# Side-chain replacements in a nanobody against a Bacillaceae peptidoglycan hydrolase-like protein

The target was a peptidoglycan hydrolase-like protein from Bacillaceae.

Target sequence: MILRHGDRGKNVEQLQEDLLTLGENLPNYGADGHFGDETEAAVRSFQSRHNLHVDGVVGPETFGQIERLLAADEELYRVQVGAFSTRENAETIEEQLKNDGYDTYIVKG

Starting nanobody, numbered sequentially along the chain: QVQLQESGGGLVQAGGSLRLSCAASGRTSNPHAMGWFRQAPGKEREFVAAIGWWGGITKYVDSVKGRFTISRDNSKNTVYLEMNSLKPEDTAVYYCGASDDRRGSYYNEGKYDYWGQGTQVTVSS

Predicted complex (target, then binder):
Amino acid sequence: MILRHGDRGKNVEQLQEDLLTLGENLPNYGADGHFGDETEAAVRSFQSRHNLHVDGVVGPETFGQIERLLAADEELYRVQVGAFSTRENAETIEEQLKNDGYDTYIVKG
Amino acid sequence: QVQLQESGGGLVQAGGSLRLSCAASGRTSNPHAMGWFRQAPGKEREFVAAIGWWGGITKYVDSVKGRFTISRDNSKNTVYLEMNSLKPEDTAVYYCGASDDRRGSYYNEGKYDYWGQGTQVTVSS
Repeated sequence: MILRHGDRGKNVEQLQEDLLTLGENLPNYGADGHFGDETEAAVRSFQSRHNLHVDGVVGPETFGQIERLLAADEELYRVQVGAFSTRENAETIEEQLKNDGYDTYIVKG
Repeated sequence: QVQLQESGGGLVQAGGSLRLSCAASGRTSNPHAMGWFRQAPGKEREFVAAIGWWGGITKYVDSVKGRFTISRDNSKNTVYLEMNSLKPEDTAVYYCGASDDRRGSYYNEGKYDYWGQGTQVTVSS
């Protein structure tokens, strides 16, 4: 997929939202789903800031950098349900949780 | 609009290895990620691993880190899950999913728009 000046639709709107999230500016039209001069300027600014090929065209290289930056903070949230002096006792509780439909694992430490 | 076909499941002894494949066909309008989820009998479908469509970002559930590797072959439009050091608790139906929402979570099955039919992995002790 490649997005460039003149393109429109949901893919363009999502690109514009990503650019705003990543600190670019779309001051006149925002994420309106139309790849115009404002969006091209934001893409060129993004490409320059991240040492990409600066062509104002969003292809695999530019999408890849957007993805890496947006994914950097996504983590799993973990819930520890107990701490036990023997692995056998921990495994007993783990089995009960697995039977209730939870994915579990045991950490020593 | 996207069709997913898993393969590579089977029966293996504990400590063994399998490689799952997920071939994607059709058109995606806004590709984000492909991932593997698994469901054991009587349990909820749970996240295993995901790979980003563009930048190759990989995410894993803690219980498979160091044992499973997700990868992608762009020329074949195929995602693989290499499973090593398999344990009986890895026994499940493994599903391939594809996300067509670039704002979606890698971990949340509700953000995946397309699913394969699943492939059974059975690990005997």

All structures and outcomes were computed, and none was tested experimentally.

## 1. Positions 57 and 101

Replacing isoleucine 57 with valine in CDR2 and aspartate 101 with asparagine in CDR3 put the first variant ahead in the prediction. Val57 preserved the backbone hydrogen bond to target Glu67 and the packing against Glu67, Arg68 and Ala71, while Asn101 lost the hydrogen bond to target Gln14. Binder Gly55 gained a backbone bond to target Arg68, but other polar contacts disappeared, leaving the advantage unexplained. This became the working design.

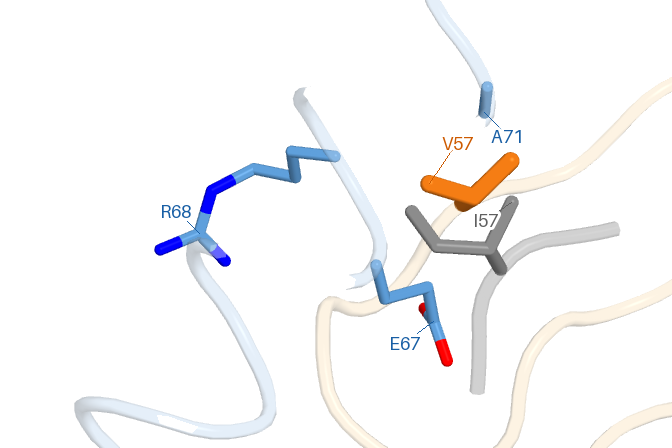
Isoleucine 57 to valine beside target Glu67, Arg68 and Ala71, with the old side chain gray, the new one orange and target residues blue. These views use one predicted model apiece and draw its polar contacts as dashes; the description keeps to bonds found in a majority of the models.

## 2. Positions 52 and 107

Glycine 52 to asparagine in CDR2, with tyrosine 107 to leucine in CDR3, came out far behind. Gly52 had grazed target Glu67, and Tyr107 had rested against target Glu74. The variant could not be placed reliably on the target, so its contacts offered no explanation.

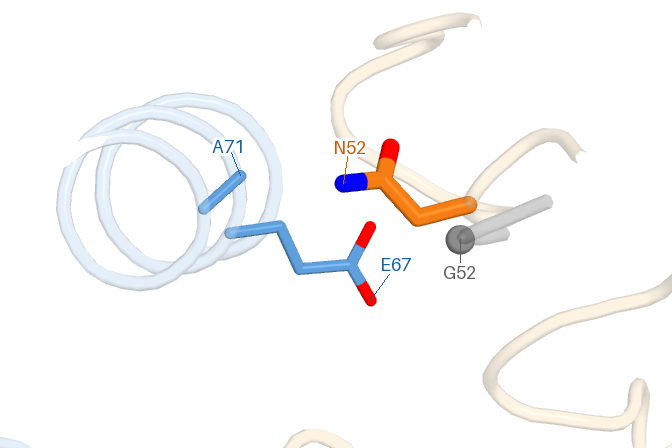
Glycine 52 to asparagine, with target Glu67 and Ala71.

## 3. Position 55

Glycine 55 to alanine in CDR2 came out ahead and was kept. Glycine had made only backbone hydrogen bonds, to target Glu67 and Arg68. Alanine retained the first and packed against Gly64, Glu67 and Arg68, suggesting that its methyl group filled a shallow space on the target helix. Binder Glu89 also gained a salt bridge to target Lys98.

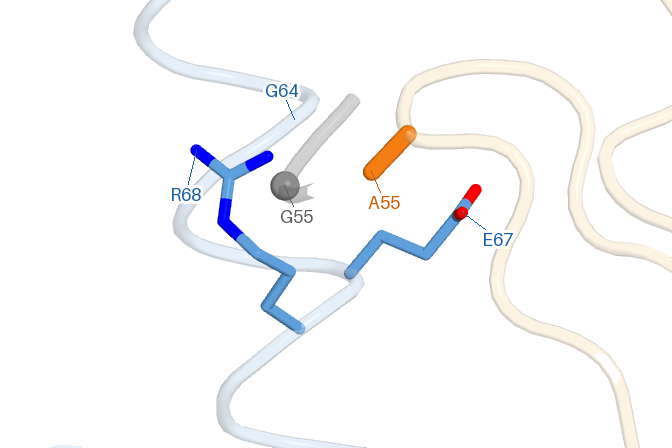
Glycine 55 to alanine, with target Gly64, Glu67 and Arg68.

## 4. Positions 31 and 53

Proline 31 to leucine in CDR1, with tryptophan 53 to arginine in CDR2, fell behind the working design. Position 31 had no stable target contact in either form, and position 53 kept its backbone bond to target Glu67. Binder Ala55 lost its packing, a possible cause that could not be assigned to either replacement.

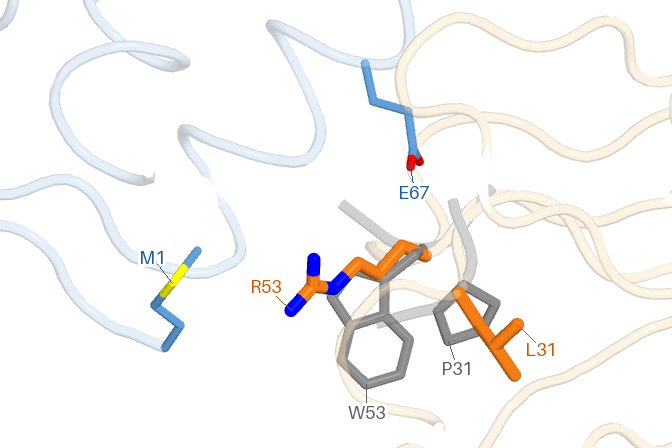
Tryptophan 53 to arginine and proline 31 to leucine, with target Met1 and Glu67 and the old binder superposed on the new pose.

## 5. Position 106

The prediction placed tyrosine 106 to leucine, in CDR3, behind the working design. The backbone bond to target Glu74 survived, but packing moved from target Ala71 to Glu74. The longer aromatic side chain may have reached the helix more effectively.

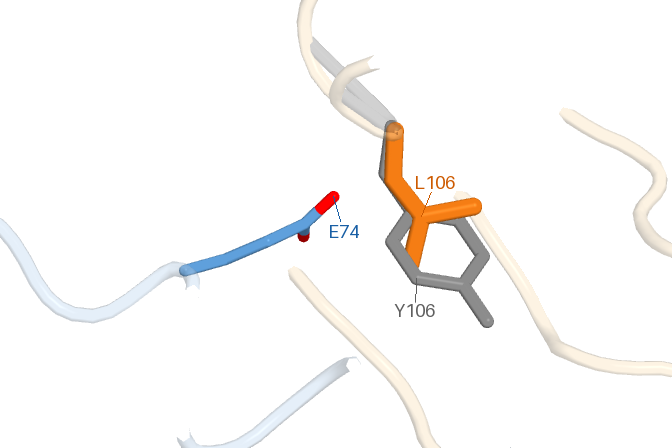
Tyrosine 106 to leucine, with target Glu74 and the old binder superposed on the new pose.

## 6. Position 52

On its own, glycine 52 to asparagine came out behind. Asparagine packed against target Glu67, which glycine had scarcely reached, but binder Gly56 and Val57 lost their backbone bonds to that residue. The added side chain probably crowded a loop that held the glutamate through its main chain.

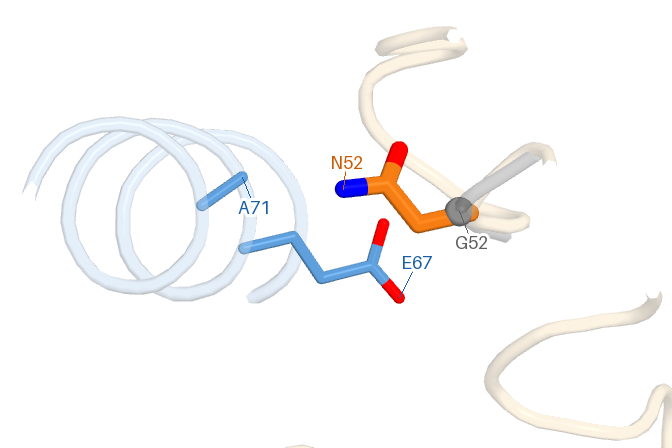
Glycine 52 to asparagine, with target Glu67 and Ala71 and the old binder superposed on the new pose.

## 7. Positions 54 and 55

Tryptophan 54 to tyrosine and alanine 55 to tryptophan together left the variant far behind. Trp54 had covered target Met1, Pro60, Phe63 and Glu67, while Ala55 had fitted against the helix at Gly64. No dependable complex was predicted. Reduced hydrophobic coverage at 54 and excess bulk at 55 were both plausible causes.

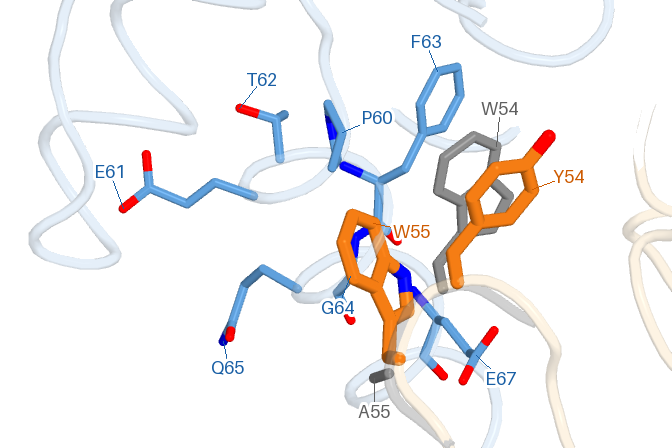
Tryptophan 54 to tyrosine and alanine 55 to tryptophan, superposed on the earlier pose, with target residues including Pro60, Phe63, Gly64 and Glu67.

## 8. Positions 53 and 102

Tryptophan 53 to arginine, now paired with arginine 102 to methionine in CDR3, came out ahead, and both were carried forward. Position 53 kept its backbone bond to target Glu67. Arg102 had formed a salt bridge with target Asp18 and touched Phe63; Met102 instead lay against Phe63, Ile66 and Glu67. Binder Asp100 and Arg103 gained hydrogen bonds to target Gln14. A flexible nonpolar chain plausibly suited this largely hydrophobic patch, although methionine was never tested alone.

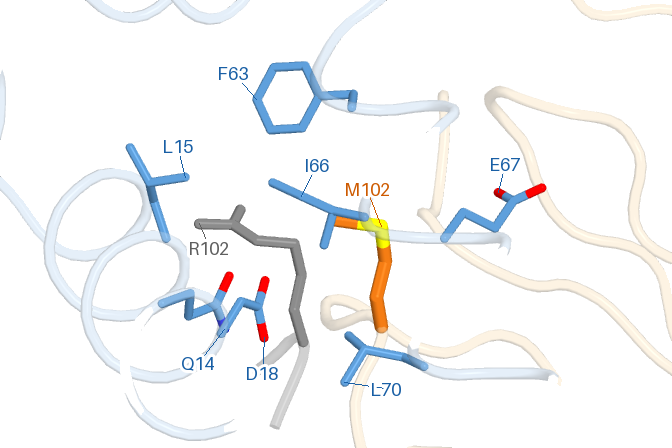
Arginine 102 to methionine, with target residues including Asp18, Phe63, Ile66 and Glu67.

## 9. Position 104

Glycine 104 to histidine in CDR3 finished behind in the prediction. Whereas glycine had only brushed target Glu74, histidine hydrogen-bonded to Asp18 and packed against Leu70. However, binder Asp100 and Arg103 lost their bonds to target Gln14, suggesting that accommodating a side chain disturbed the loop.

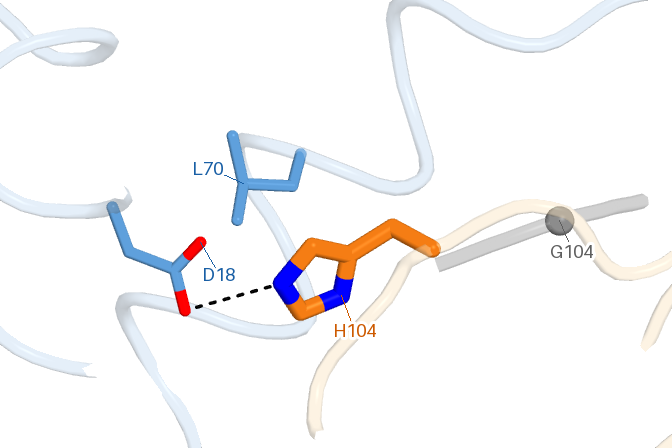
Glycine 104 to histidine, with target Asp18 and Leu70.

## 10. Positions 30 and 104

Asparagine 30 to serine in CDR1, combined with glycine 104 to histidine, came out behind. Neither residue at 30 engaged the target consistently, and His104, like glycine, only skimmed target Glu74. The same bonds to target Gln14 disappeared, again pointing to position 104.

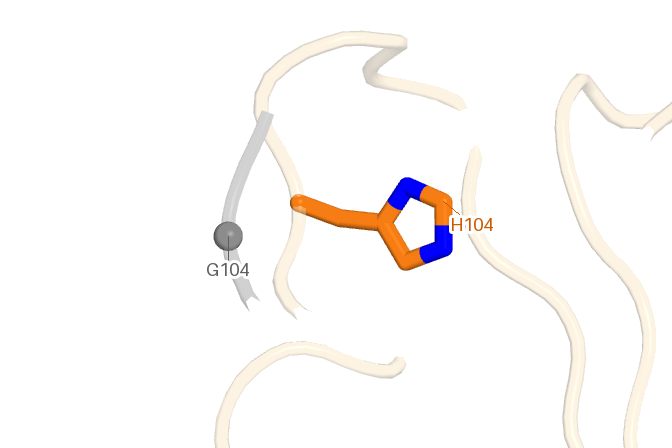
Glycine 104 to histidine, with the old binder superposed on the new pose and no target residue close enough to draw.

## 11. Positions 104 and 110

With glycine 104 to histidine and glycine 110 to glutamate, both in CDR3, the variant fell behind. Position 110 still lacked a lasting contact, and position 104 remained marginal. New bonds from binder Lys59 and Tyr107 to target Glu74 apparently did not offset the repeated losses at target Gln14.

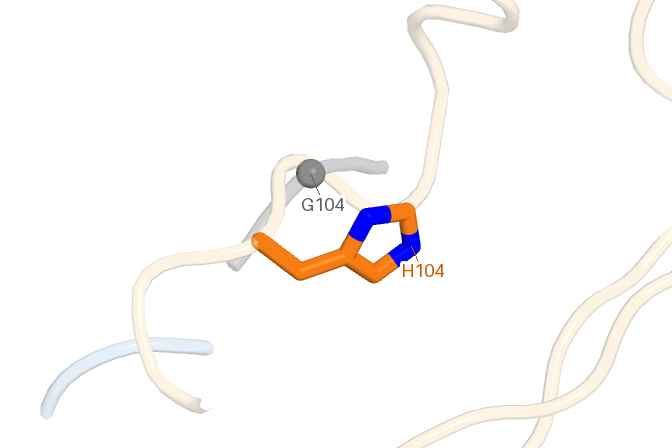
Glycine 104 to histidine, with no target residue within drawing distance.

## 12. Positions 57, 99, 104 and 109

Valine 57 to threonine, serine 99 to threonine, glycine 104 to arginine and glutamate 109 to leucine together came out far behind. Thr57 kept valine's contacts and added a hydrogen bond to target Glu67, while the CDR3 positions made little or no contact before or after. Binder Asp62 lost its salt bridge to target Arg78 and its packing against Tyr105, and binder Asp100 lost its bond to target Gln14. No single replacement could be blamed.

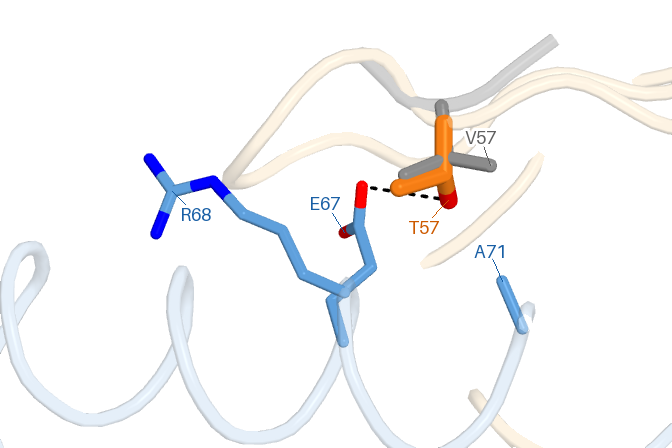
Valine 57 to threonine, with target Glu67, Arg68 and Ala71.

## 13. Positions 53, 101, 102 and 107

Arginine 53 to isoleucine, asparagine 101 to aspartate, methionine 102 to tyrosine and tyrosine 107 to glycine put the variant far behind. In a shifted pose, Asp101 formed a salt bridge with target Lys10, and Tyr102 packed against target Met1, Gln14, Leu15 and Phe63. Meanwhile, position 53 lost its bond to target Glu67, position 107 left target Leu76, and binder Asp62 lost its contacts with target Arg78 and Tyr105. The new contacts seemed to come at the expense of established ones.

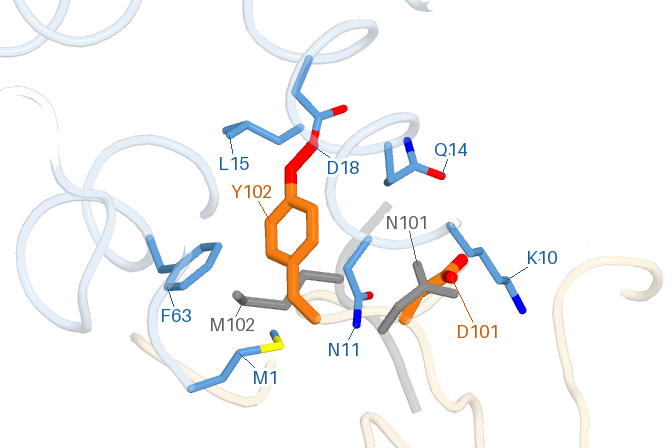
Methionine 102 to tyrosine and asparagine 101 to aspartate, with target residues including Lys10, Gln14 and Phe63 and the old binder superposed on the new pose.

## 14. Position 55

The reversal of alanine 55 to glycine came out far behind. It removed the methyl group that had met target Gly64 and Arg68, and no reliable pose remained. Because earlier designs had tolerated glycine, this packing, or alanine's stiffer backbone, may have mattered more once Arg53 and Met102 were present in the binder.

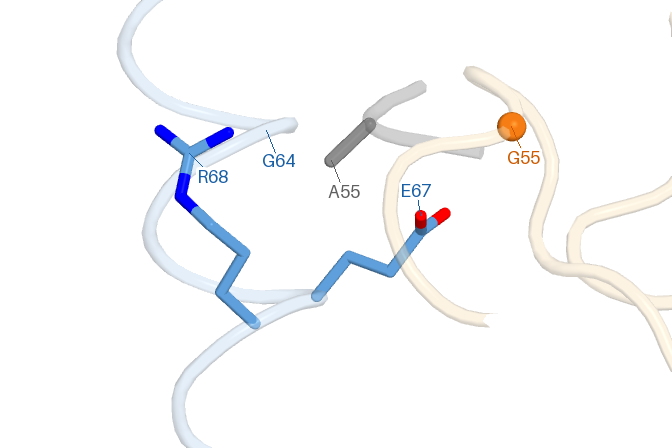
Alanine 55 to glycine, superposed on the earlier pose, with target Gly64, Glu67 and Arg68.

## 15. Positions 30, 31, 33 and 113

Asparagine 30 to serine, proline 31 to leucine and alanine 33 to valine in CDR1, with aspartate 113 to asparagine in CDR3, came out ahead and were all retained. None of these positions had held a stable contact, and afterwards only Ser30 grazed target Met1 and Asn11. Binder Asp100 exchanged its bond to target Gln14 for a salt bridge with Lys10, binder Arg103 packed against target Asp18, and binder Tyr107 gained a backbone bond to target Glu74. The benefit was probably indirect, perhaps through loop shape, and could not be apportioned.

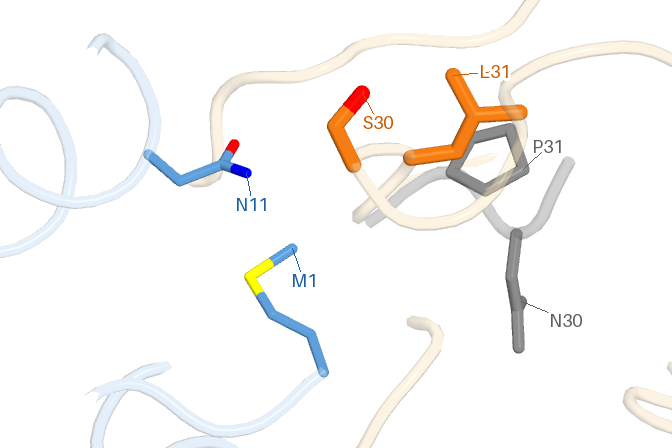
Asparagine 30 to serine and proline 31 to leucine, with target Met1 and Asn11 and the old binder superposed on the new pose.

## 16. Positions 53 and 107

Arginine 53 to leucine with tyrosine 107 to glycine ended behind in the prediction. Leu53 preserved the backbone bond to target Glu67, whereas Gly107 gave up tyrosine's bond to target Glu74 and its packing along Glu74, Glu75 and Leu76. Binder Asp62 also lost its salt bridge to target Arg78. Removal of the ring was the likelier cause, though it was not isolated.

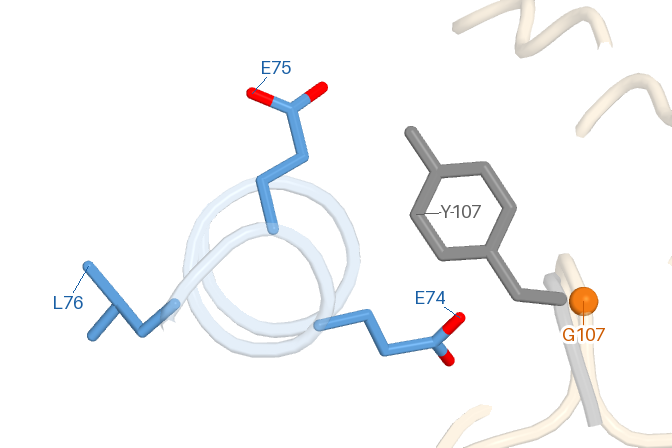
Tyrosine 107 to glycine, with target Glu74, Glu75 and Leu76.

## The resulting design and the target's preferences

Variant 15 was the best overall and came out far ahead of the starting nanobody in the prediction, with a confidently modelled interface. It carried Ser30, Leu31, Val33, Arg53, Ala55, Val57, Asn101, Met102 and Asn113.

Final sequence: QVQLQESGGGLVQAGGSLRLSCAASGRTSSLHVMGWFRQAPGKEREFVAAIGRWAGVTKYVDSVKGRFTISRDNSKNTVYLEMNSLKPEDTAVYYCGASDNMRGSYYNEGKYNYWGQGTQVTVSS

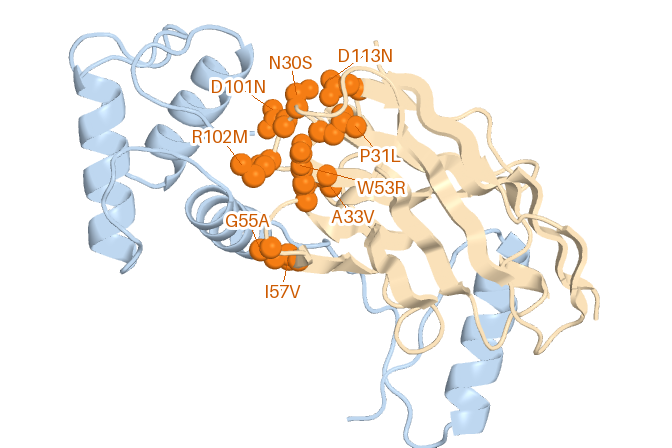
The final complex, with the target pale blue, the binder pale orange and side chains differing from the start as orange spheres.

The predictions favored a CDR2 whose backbone, from positions 53 to 57, hydrogen-bonded to target Glu67. In that loop, Trp54 covered the hydrophobic patch around target Phe63, Val57 lay against the helix, and the small Ala55 had the clearest individual support.

In CDR3, the favored pattern was nonpolar Met102 against target Phe63 and Ile66, with aromatic Tyr106 and Tyr107 along target Ala71 and Glu74 to Leu76. Complementary charges surrounded these contacts: binder Asp100 met target Lys10, Arg103 met target Glu17 and Asp18, and framework Asp62, Arg38 and Glu89 met target Arg78, Asp103 and Lys98, respectively.

The predictions disfavored the side chains tried in place of binder Gly52 and Gly104, glycine at 55 and leucine at 106. Combinations that replaced Trp54 while enlarging Ala55, or removed the Tyr107 ring, also fell behind. Preserving the CDR2 backbone bonds and the Asp62 salt bridge appeared to matter more than adding contacts at the replaced position.